The target is the HicB-like antitoxin of toxin-antitoxin system domain-containing protein from the Rhizobium/Agrobacterium group.

Target sequence: MNDYPMIIVPLSENDGGGFMSLVPDLPGCMSDGETQSEALQNGLLAVKEWIDEAKRLGKEVPEPGAAAIRAAKKDRAMAKAFKTLASKFDDIDGRVQDLEENIKELSSTAQNMDDWVRFSGLTGLPLTGEEPKALPC

Starting minibinder sequence: MDLSELEEEGKYVFEFRFRSKSGREFAVILVHPEAELSPEEAEEFRRAARRLAKEYVPDVYELLDEVRLN

Predicted structure:
Amino acid sequence: MNDYPMIIVPLSENDGGGFMSLVPDLPGCMSDGETQSEALQNGLLAVKEWIDEAKRLGKEVPEPGAAAIRAAKKDRAMAKAFKTLASKFDDIDGRVQDLEENIKELSSTAQNMDDWVRFSGLTGLPLTGEEPKALPC
Amino acid sequence: MDLSELEEEGKYVFEFRFRSKSGREFAVILVHPEAELSPEEAEEFRRAARRLAKEYVPDVYELLDEVRLN
């Protein structure tokens, strides 16, 4: 951002129609025109007039693009934070998936141990309440 | 001052057109010293334009277009 940003807004017919231009970095810097192009050109003139007036009064002239640059820096920081957060969610999701697989493996292992104990009951050590069946192990 | 004079000064004018939820279209005008923006610079400009648009038109809804005027 190396010059003053401008916003151009259409005016309602009750307001006389046309377009209004305003400059965020220069408080009260506004103009208008019948077309968007005219409002833009008049807005550029308004910037010059605002700066000339500020200098005449000994007031500081705001740096051009300061509001937009600060907004962009804030958005970049926010986007970075969201990206980091999304990465952490992916990490958590992956850990949950890993836990689900581990639980599944533990359940399978427990079932296999139960089946193994039932099978070994053919050798004289049955589990409570269940008849062993042969398993290929 | 017109867009040709700005271009002679090495100033390139970018227009970001938005639409509000009420259907009203408006523009945010940004100026840059380079005619061609990297994808990252363009994204930064787009975000800056949207933030400014939201500050002055709080019901901004969508970005319609972005174009260099000169």

All structures and outcomes here are computed predictions, and none has been measured in an experiment.

Introduced into the binder, Arg47Lys leaves the predicted affinity about the same, so the starting design remains the running best. Neither side chain at this position in the second helix makes steady contact with the target. The binder shifts and gains contacts elsewhere, including a salt bridge from its Glu55 to target Arg70, without net benefit.

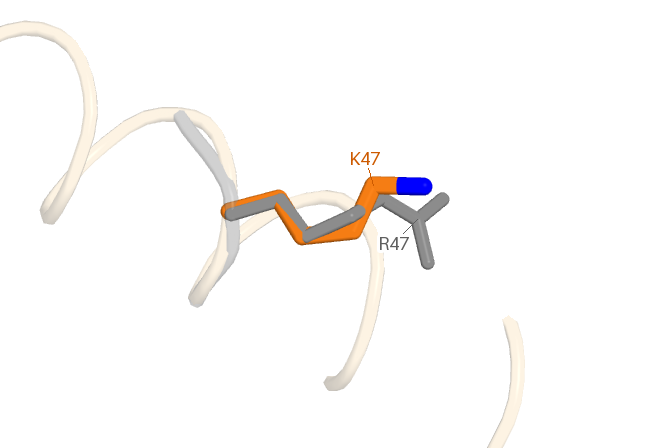
Arg47Lys is shown with the old side chain gray and the new one orange; target residues, blue in close-ups, are too distant to appear here. Each close-up shows one of several predicted models, with close polar atoms joined by dashes; the text follows the consensus of the predictions, so the two can differ.

For Ala27Val/Glu55Gln, predicted binding moves upward, and this candidate becomes the running best. Binder position 27, in the second strand, keeps its backbone hydrogen bond with target Ile8, while valine adds packing against target Ile8 and Gln36. Gln55, in the second helix, only grazes target Ala67 and Ala71, and the pose shifts, with binder Leu52 reaching target Ile7. Valine plausibly fills space that alanine leaves empty, although neither mutation is tested alone.

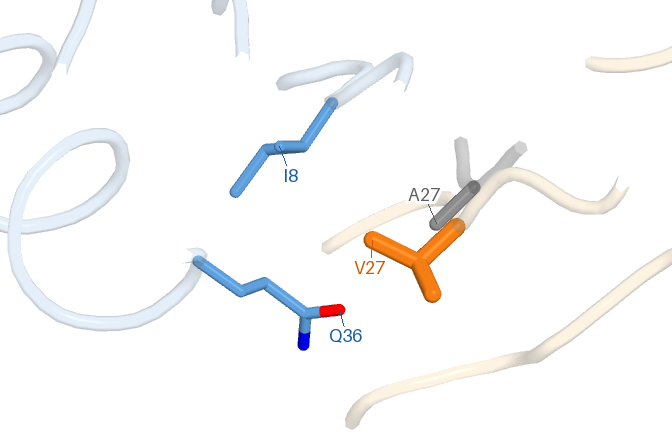
Ala27Val is shown beside target Ile8 and Gln36.

Once Glu15Val/Leu69Phe is made, the modelled interaction is weakened, and the pair is dropped. Valine cannot supply the hydrogen bond that Glu15, in the binder's first strand, makes to target Gln36. Binder Arg17 and Val27 lose their contacts with that glutamine too, while loop position 69 loses a light touch on target Leu40. Disruption around Gln36 probably outweighs the packing gained elsewhere.

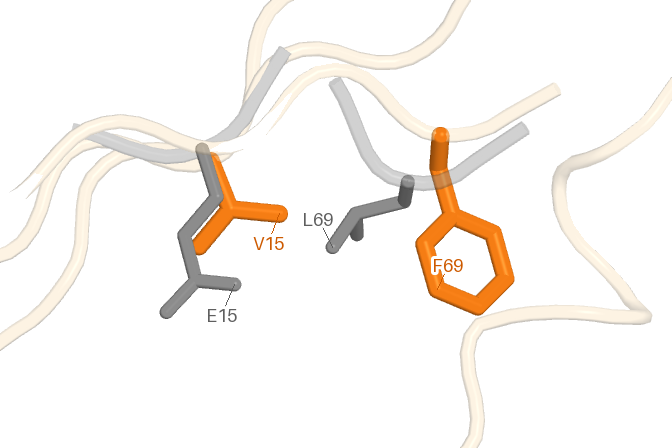
Glu15Val/Leu69Phe is shown with no target residue near enough to draw.

Arg17Trp gives a severely compromised predicted affinity and is not kept. In the first strand, a hydrogen bond to target Gln36 gives way to packing on the same residue. Binder Val27 also stops packing against target Ile8, as does binder Leu52 against target Ile7. This single mutation suggests that a bulky ring is a poor substitute for a polar partner to the glutamine's amide.

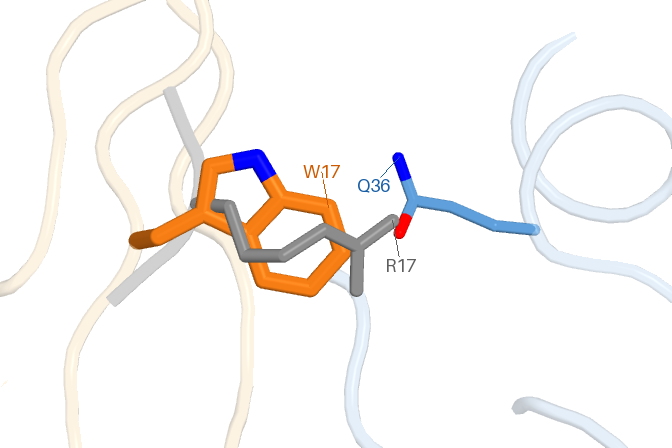
Arg17Trp is shown beside target Gln36.

With Ile29His/Tyr56Met, computed binding moves sharply downward, and the running best stands. In the second strand, His29 retains the backbone hydrogen bond to target Met6 and the contact with target Leu40, but loses isoleucine's packing against Met6 and Ile8. In the second helix, Met56 reaches target Ile7 and Pro24 but misses Leu22. The pose shifts, and poorer hydrophobic packing at either site could explain the loss.

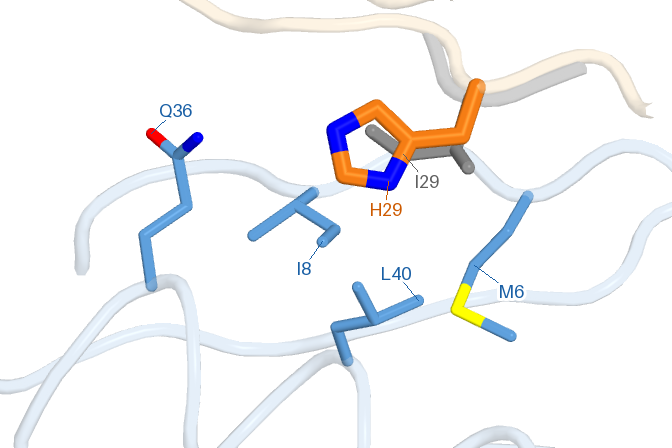
Ile29His is shown among target Met6, Ile8, Gln36 and Leu40.

Once Lys11Ile/Arg17Asn/Phe26Trp is made, the predicted interaction is badly undermined, and the candidate is discarded. The binder cannot be placed reliably, so only its former contacts offer clues. Loop residue Lys11 forms a salt bridge with target Asp3, Arg17 hydrogen-bonds to target Gln36, and Phe26, in the second strand, rests against target Val9. Lost charge, shorter reach and added bulk may each contribute.

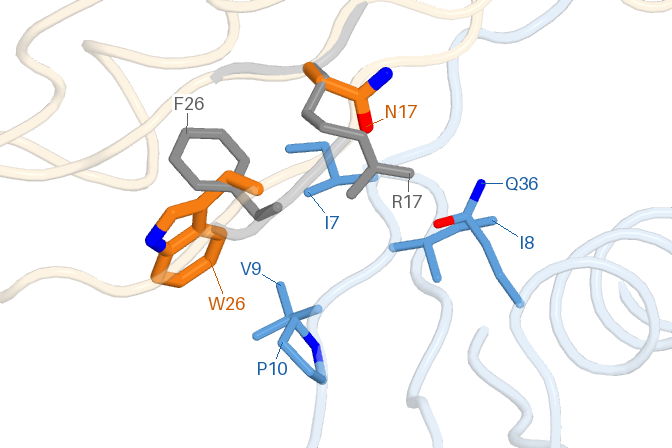
Phe26Trp and Arg17Asn are overlaid on the earlier pose, near target Ile7, Ile8, Val9, Pro10 and Gln36.

Introduced into the binder, Arg50Trp/Val67Ala roughly conserves the expected affinity, and the running best is unchanged. These positions, in the second helix and third strand, have no lasting target contact before or after, which may explain their tolerance. Binder Leu52 loses its packing against target Ile7 at no evident cost.

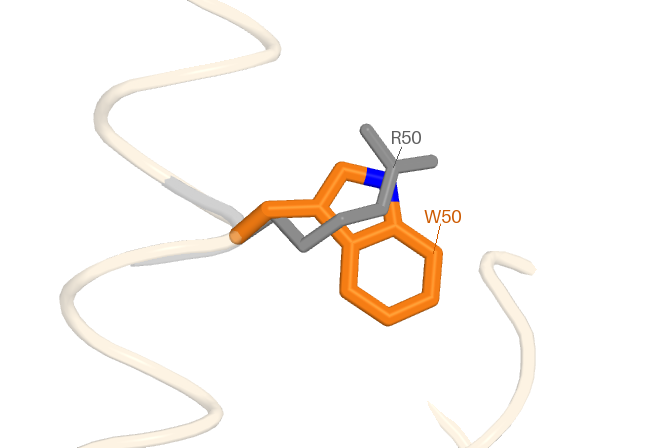
Arg50Trp is shown with no target residue in drawing range.

For Asp2Glu/Ile29Lys/Leu52Ile, the direction of predicted binding is steeply downward, and the mutations are dropped. No dependable model of the complex emerges. In the running best, Asp2 merely brushes target Gln41, whereas Ile29 lies against target Met6, Ile8 and Leu40, and Leu52, in the second helix, against target Pro5, Ile7 and Pro24. Burying lysine's charge in a hydrophobic patch is a likely cause, though the other mutations may share the blame.

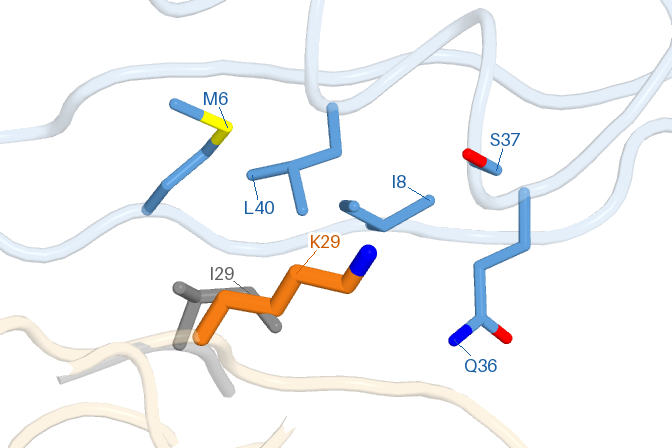
Ile29Lys is overlaid on the earlier pose, among target Met6, Ile8, Gln36, Ser37 and Leu40.

Once Arg51Leu/Lys54Arg/Tyr56Pro is made, the computed interaction is greatly weakened, and the running best stays. The binder's placement becomes uncertain. Of these residues in the second helix, only Tyr56 holds steady contacts beforehand, with target Ile7, Leu22 and Pro24. Proline removes the aromatic ring and may distort the helix, making it the leading suspect.

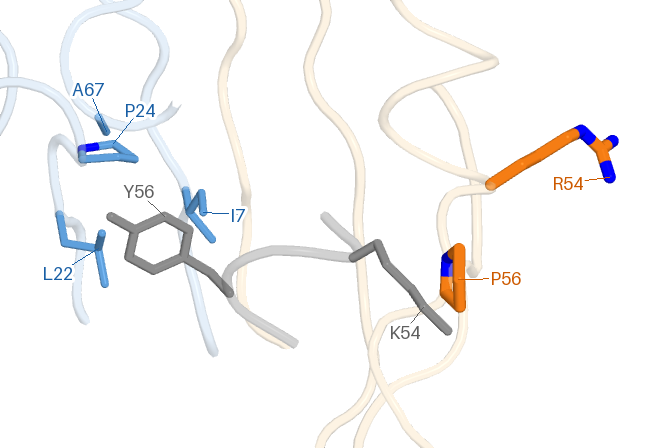
Tyr56Pro and Lys54Arg are overlaid on the earlier pose, near target Ile7, Leu22, Pro24 and Ala67.

Leu3Ile/Glu15Ile/Val27Leu gives a reduced predicted affinity and is set aside. Leu27 keeps valine's contacts with target Ile8 and Gln36, while position 3, in the first helix, loses a slight contact with target Leu40. The pose shifts, and the hydrogen bonds from binder positions 15 and 17 to target Gln36 both disappear. The same loss accompanies Glu15Val, suggesting that Glu15 helps hold Arg17 in place.

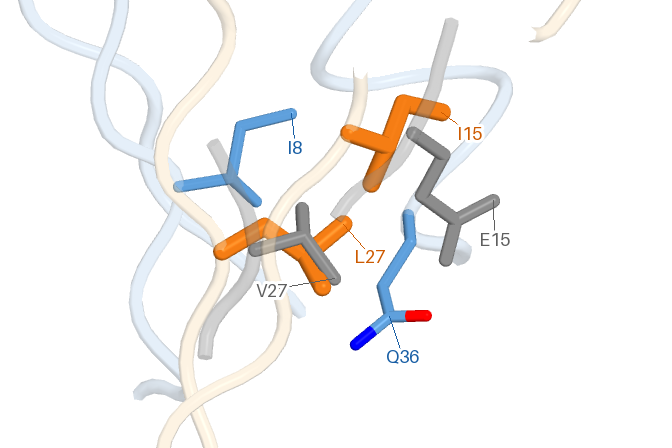
Val27Leu and Glu15Ile are shown with target Ile8 and Gln36.

With Asp2Pro, modelled binding moves upward, and the mutation joins Ala27Val/Glu55Gln in the running best. Like aspartate, proline at this loop position only skims target Gln41. The gain appears next door, where binder Met1 forms a backbone hydrogen bond with Gln41 and packs against target Leu45 and Lys48. Proline restricts the backbone and may thereby steady the binder's amino terminus against the target helix.

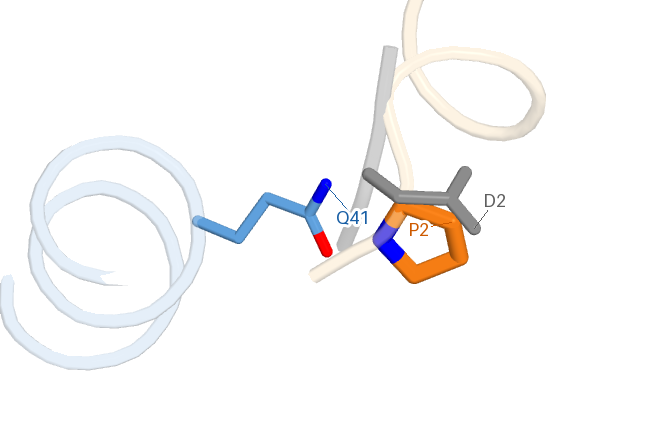
Asp2Pro is shown beside target Gln41.

Once Lys11Glu/Glu15Val/Phe45Met is made, the predicted interaction is severely undermined, and the candidate is rejected. There is no reliable pose to inspect. Reversing the charge at position 11 would replace the salt bridge to target Asp3 with repulsion, and Val15 again removes a partner for target Gln36. Binder Phe45, in the second helix, has no steady target contact in the running best, so its part is unclear.

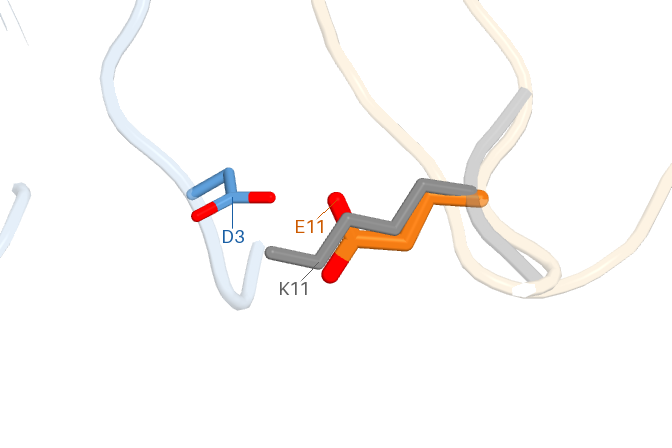
Lys11Glu is overlaid on the earlier pose, beside target Asp3.

Introduced into the binder, Leu3Asn/Tyr56Phe gives a far lower computed affinity and is not carried forward. Phe56 keeps the packing against target Ile7 and Pro24 and also reaches Leu22. Polar Asn3, however, loses leucine's light contacts with target Leu40 and Leu44. The pose shifts, and binder Met1 releases target Gln41, Leu44 and Leu45. A loosened amino terminus is a reasonable explanation, but a role for tyrosine's hydroxyl cannot be excluded.

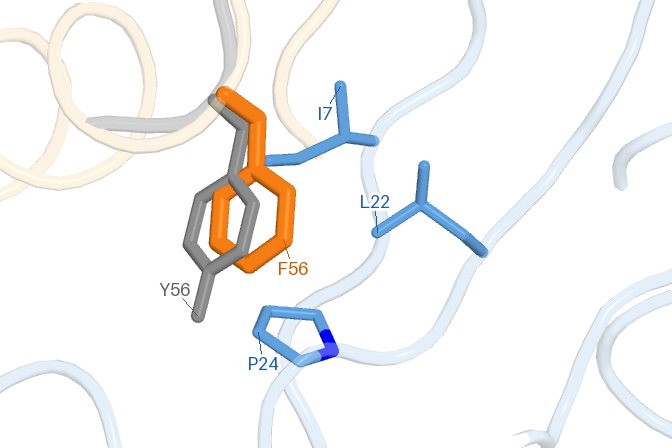
Tyr56Phe is shown with target Ile7, Leu22 and Pro24.

For Glu25Asp/Phe26Tyr, predicted binding falls sharply, and the running best is retained. Local contacts in the second strand do not explain this: position 25 still grazes target Pro10, and Tyr26 packs against Pro10 as well as target Val9. Farther away, binder Met1 again loses its hold on target Gln41, Leu44 and Leu45, which may matter more.

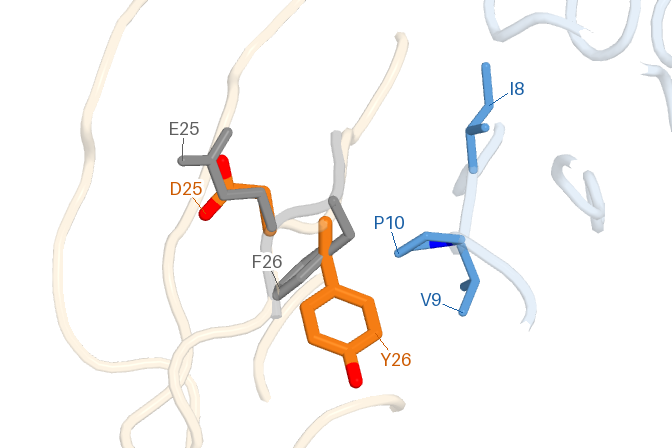
Glu25Asp/Phe26Tyr is shown with target Ile8, Val9 and Pro10.

Once Leu30Trp/Pro33Val/Phe45Trp is made, the modelled interaction is much weaker, and the mutations are discarded. The binder finds no trustworthy placement. Beforehand, its Leu30, in the second strand, fits against target Met1 and Pro5, and its loop residue Pro33 against target Asn2. The tryptophans may crowd the interface or the binder's own fold, and losing proline may loosen the loop.

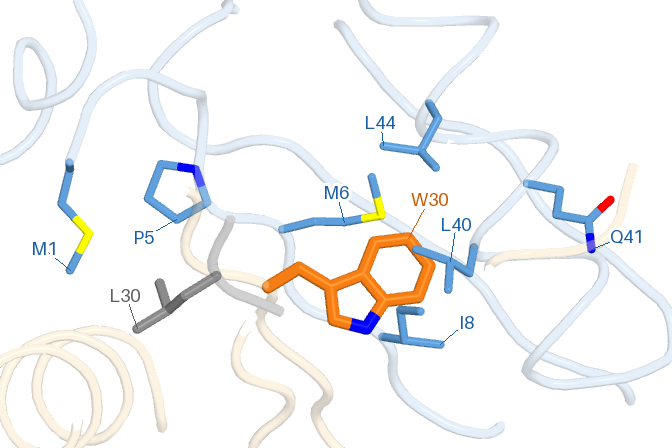
Leu30Trp is overlaid on the earlier pose, with target residues including Met1, Pro5, Met6 and Leu40.

Arg24Val/Val31Ile/Ala35Pro gives an improved predicted affinity, and the candidate becomes the running best. In the second strand, Val24 packs against target Pro10, where arginine makes no steady contact, and Ile31 maintains the contact with target Asp3. Loop position 35 stays out of contact, and binder Ile29 loses its packing against target Ile8. The new nonpolar contact at Pro10 may supply the gain, but the mutations are not tested separately.

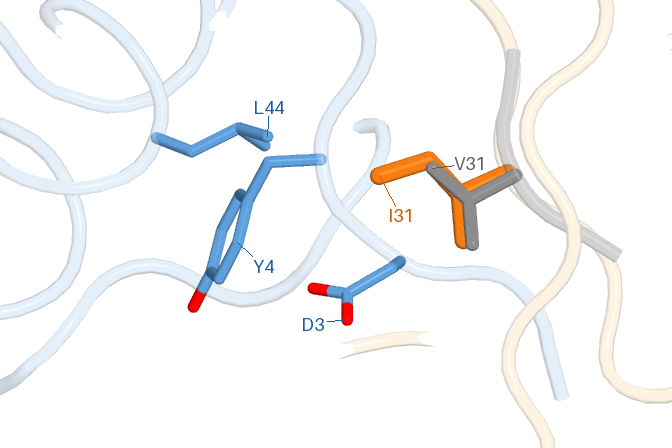
Val31Ile is shown with target Asp3, Tyr4 and Leu44.

With Ser4Glu/Glu44Arg, expected binding moves in neither direction appreciably, and the pair is not adopted. These positions, in the first and second helices, make no persistent target contact in either form, which probably explains why their charges matter little. Binder Ile29 regains target Ile8, while binder Leu3 loses its packing against target Leu40.

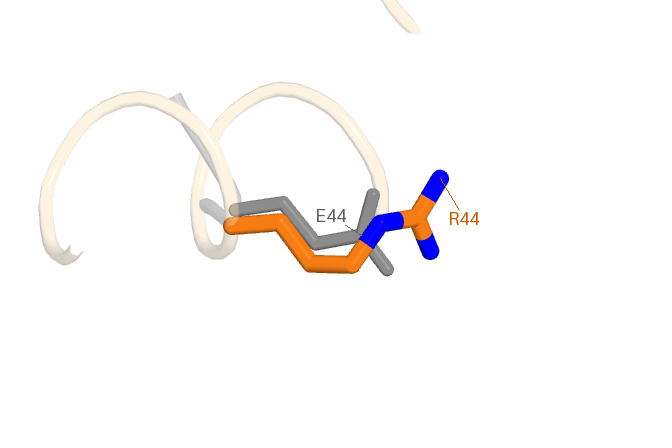
Glu44Arg is shown with no target residue close enough to appear.

The best design overall carries Asp2Pro/Arg24Val/Ala27Val/Val31Ile/Ala35Pro/Glu55Gln. It is predicted to bind far better than the starting design, and its interface is modelled with confidence.

Final sequence: MPLSELEEEGKYVFEFRFRSKSGVEFVVILIHPEPELSPEEAEEFRRAARRLAKQYVPDVYELLDEVRLN

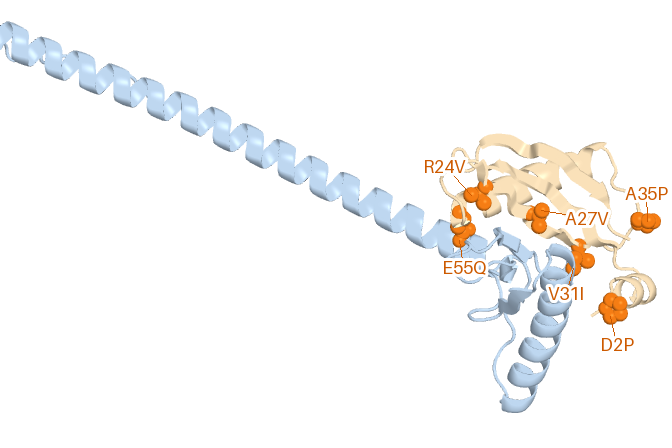
The final complex is shown with the target pale blue, the binder pale orange and the side chains that differ from the start as orange spheres.

The predictions favor a binder whose second strand pairs with the target's strand, through backbone hydrogen bonds from positions 27 and 29 to target Ile8 and Met6. Hydrophobic side chains surround this pairing: Val24 on target Pro10, Phe26 on target Val9, Val27 on target Ile8, Ile29 on target Met6 and Leu40, and Leu30 on target Pro5. From the second helix, Leu52 also meets Pro5, and Tyr56 covers target Ile7, Leu22 and Pro24. At the amino terminus, proline is favored at position 2, with nonpolar binder Met1, Leu3 and Leu6 lying against target Leu40, Leu44 and Leu45.

The favored polar contacts are a positive charge at binder position 11 for target Asp3, which binder Ile31 also touches, and hydrogen bonds from binder Glu15 and Arg17 to target Gln36. The predictions argue most directly against tryptophan at binder position 17. With less certainty, because the mutations come in groups, they also disfavor hydrophobic residues at 15, polar or charged residues at 29, loss of the positive charge at 11, larger side chains at 26 and 30, replacement of Tyr56, and changes that pull binder Met1 away from the target helix.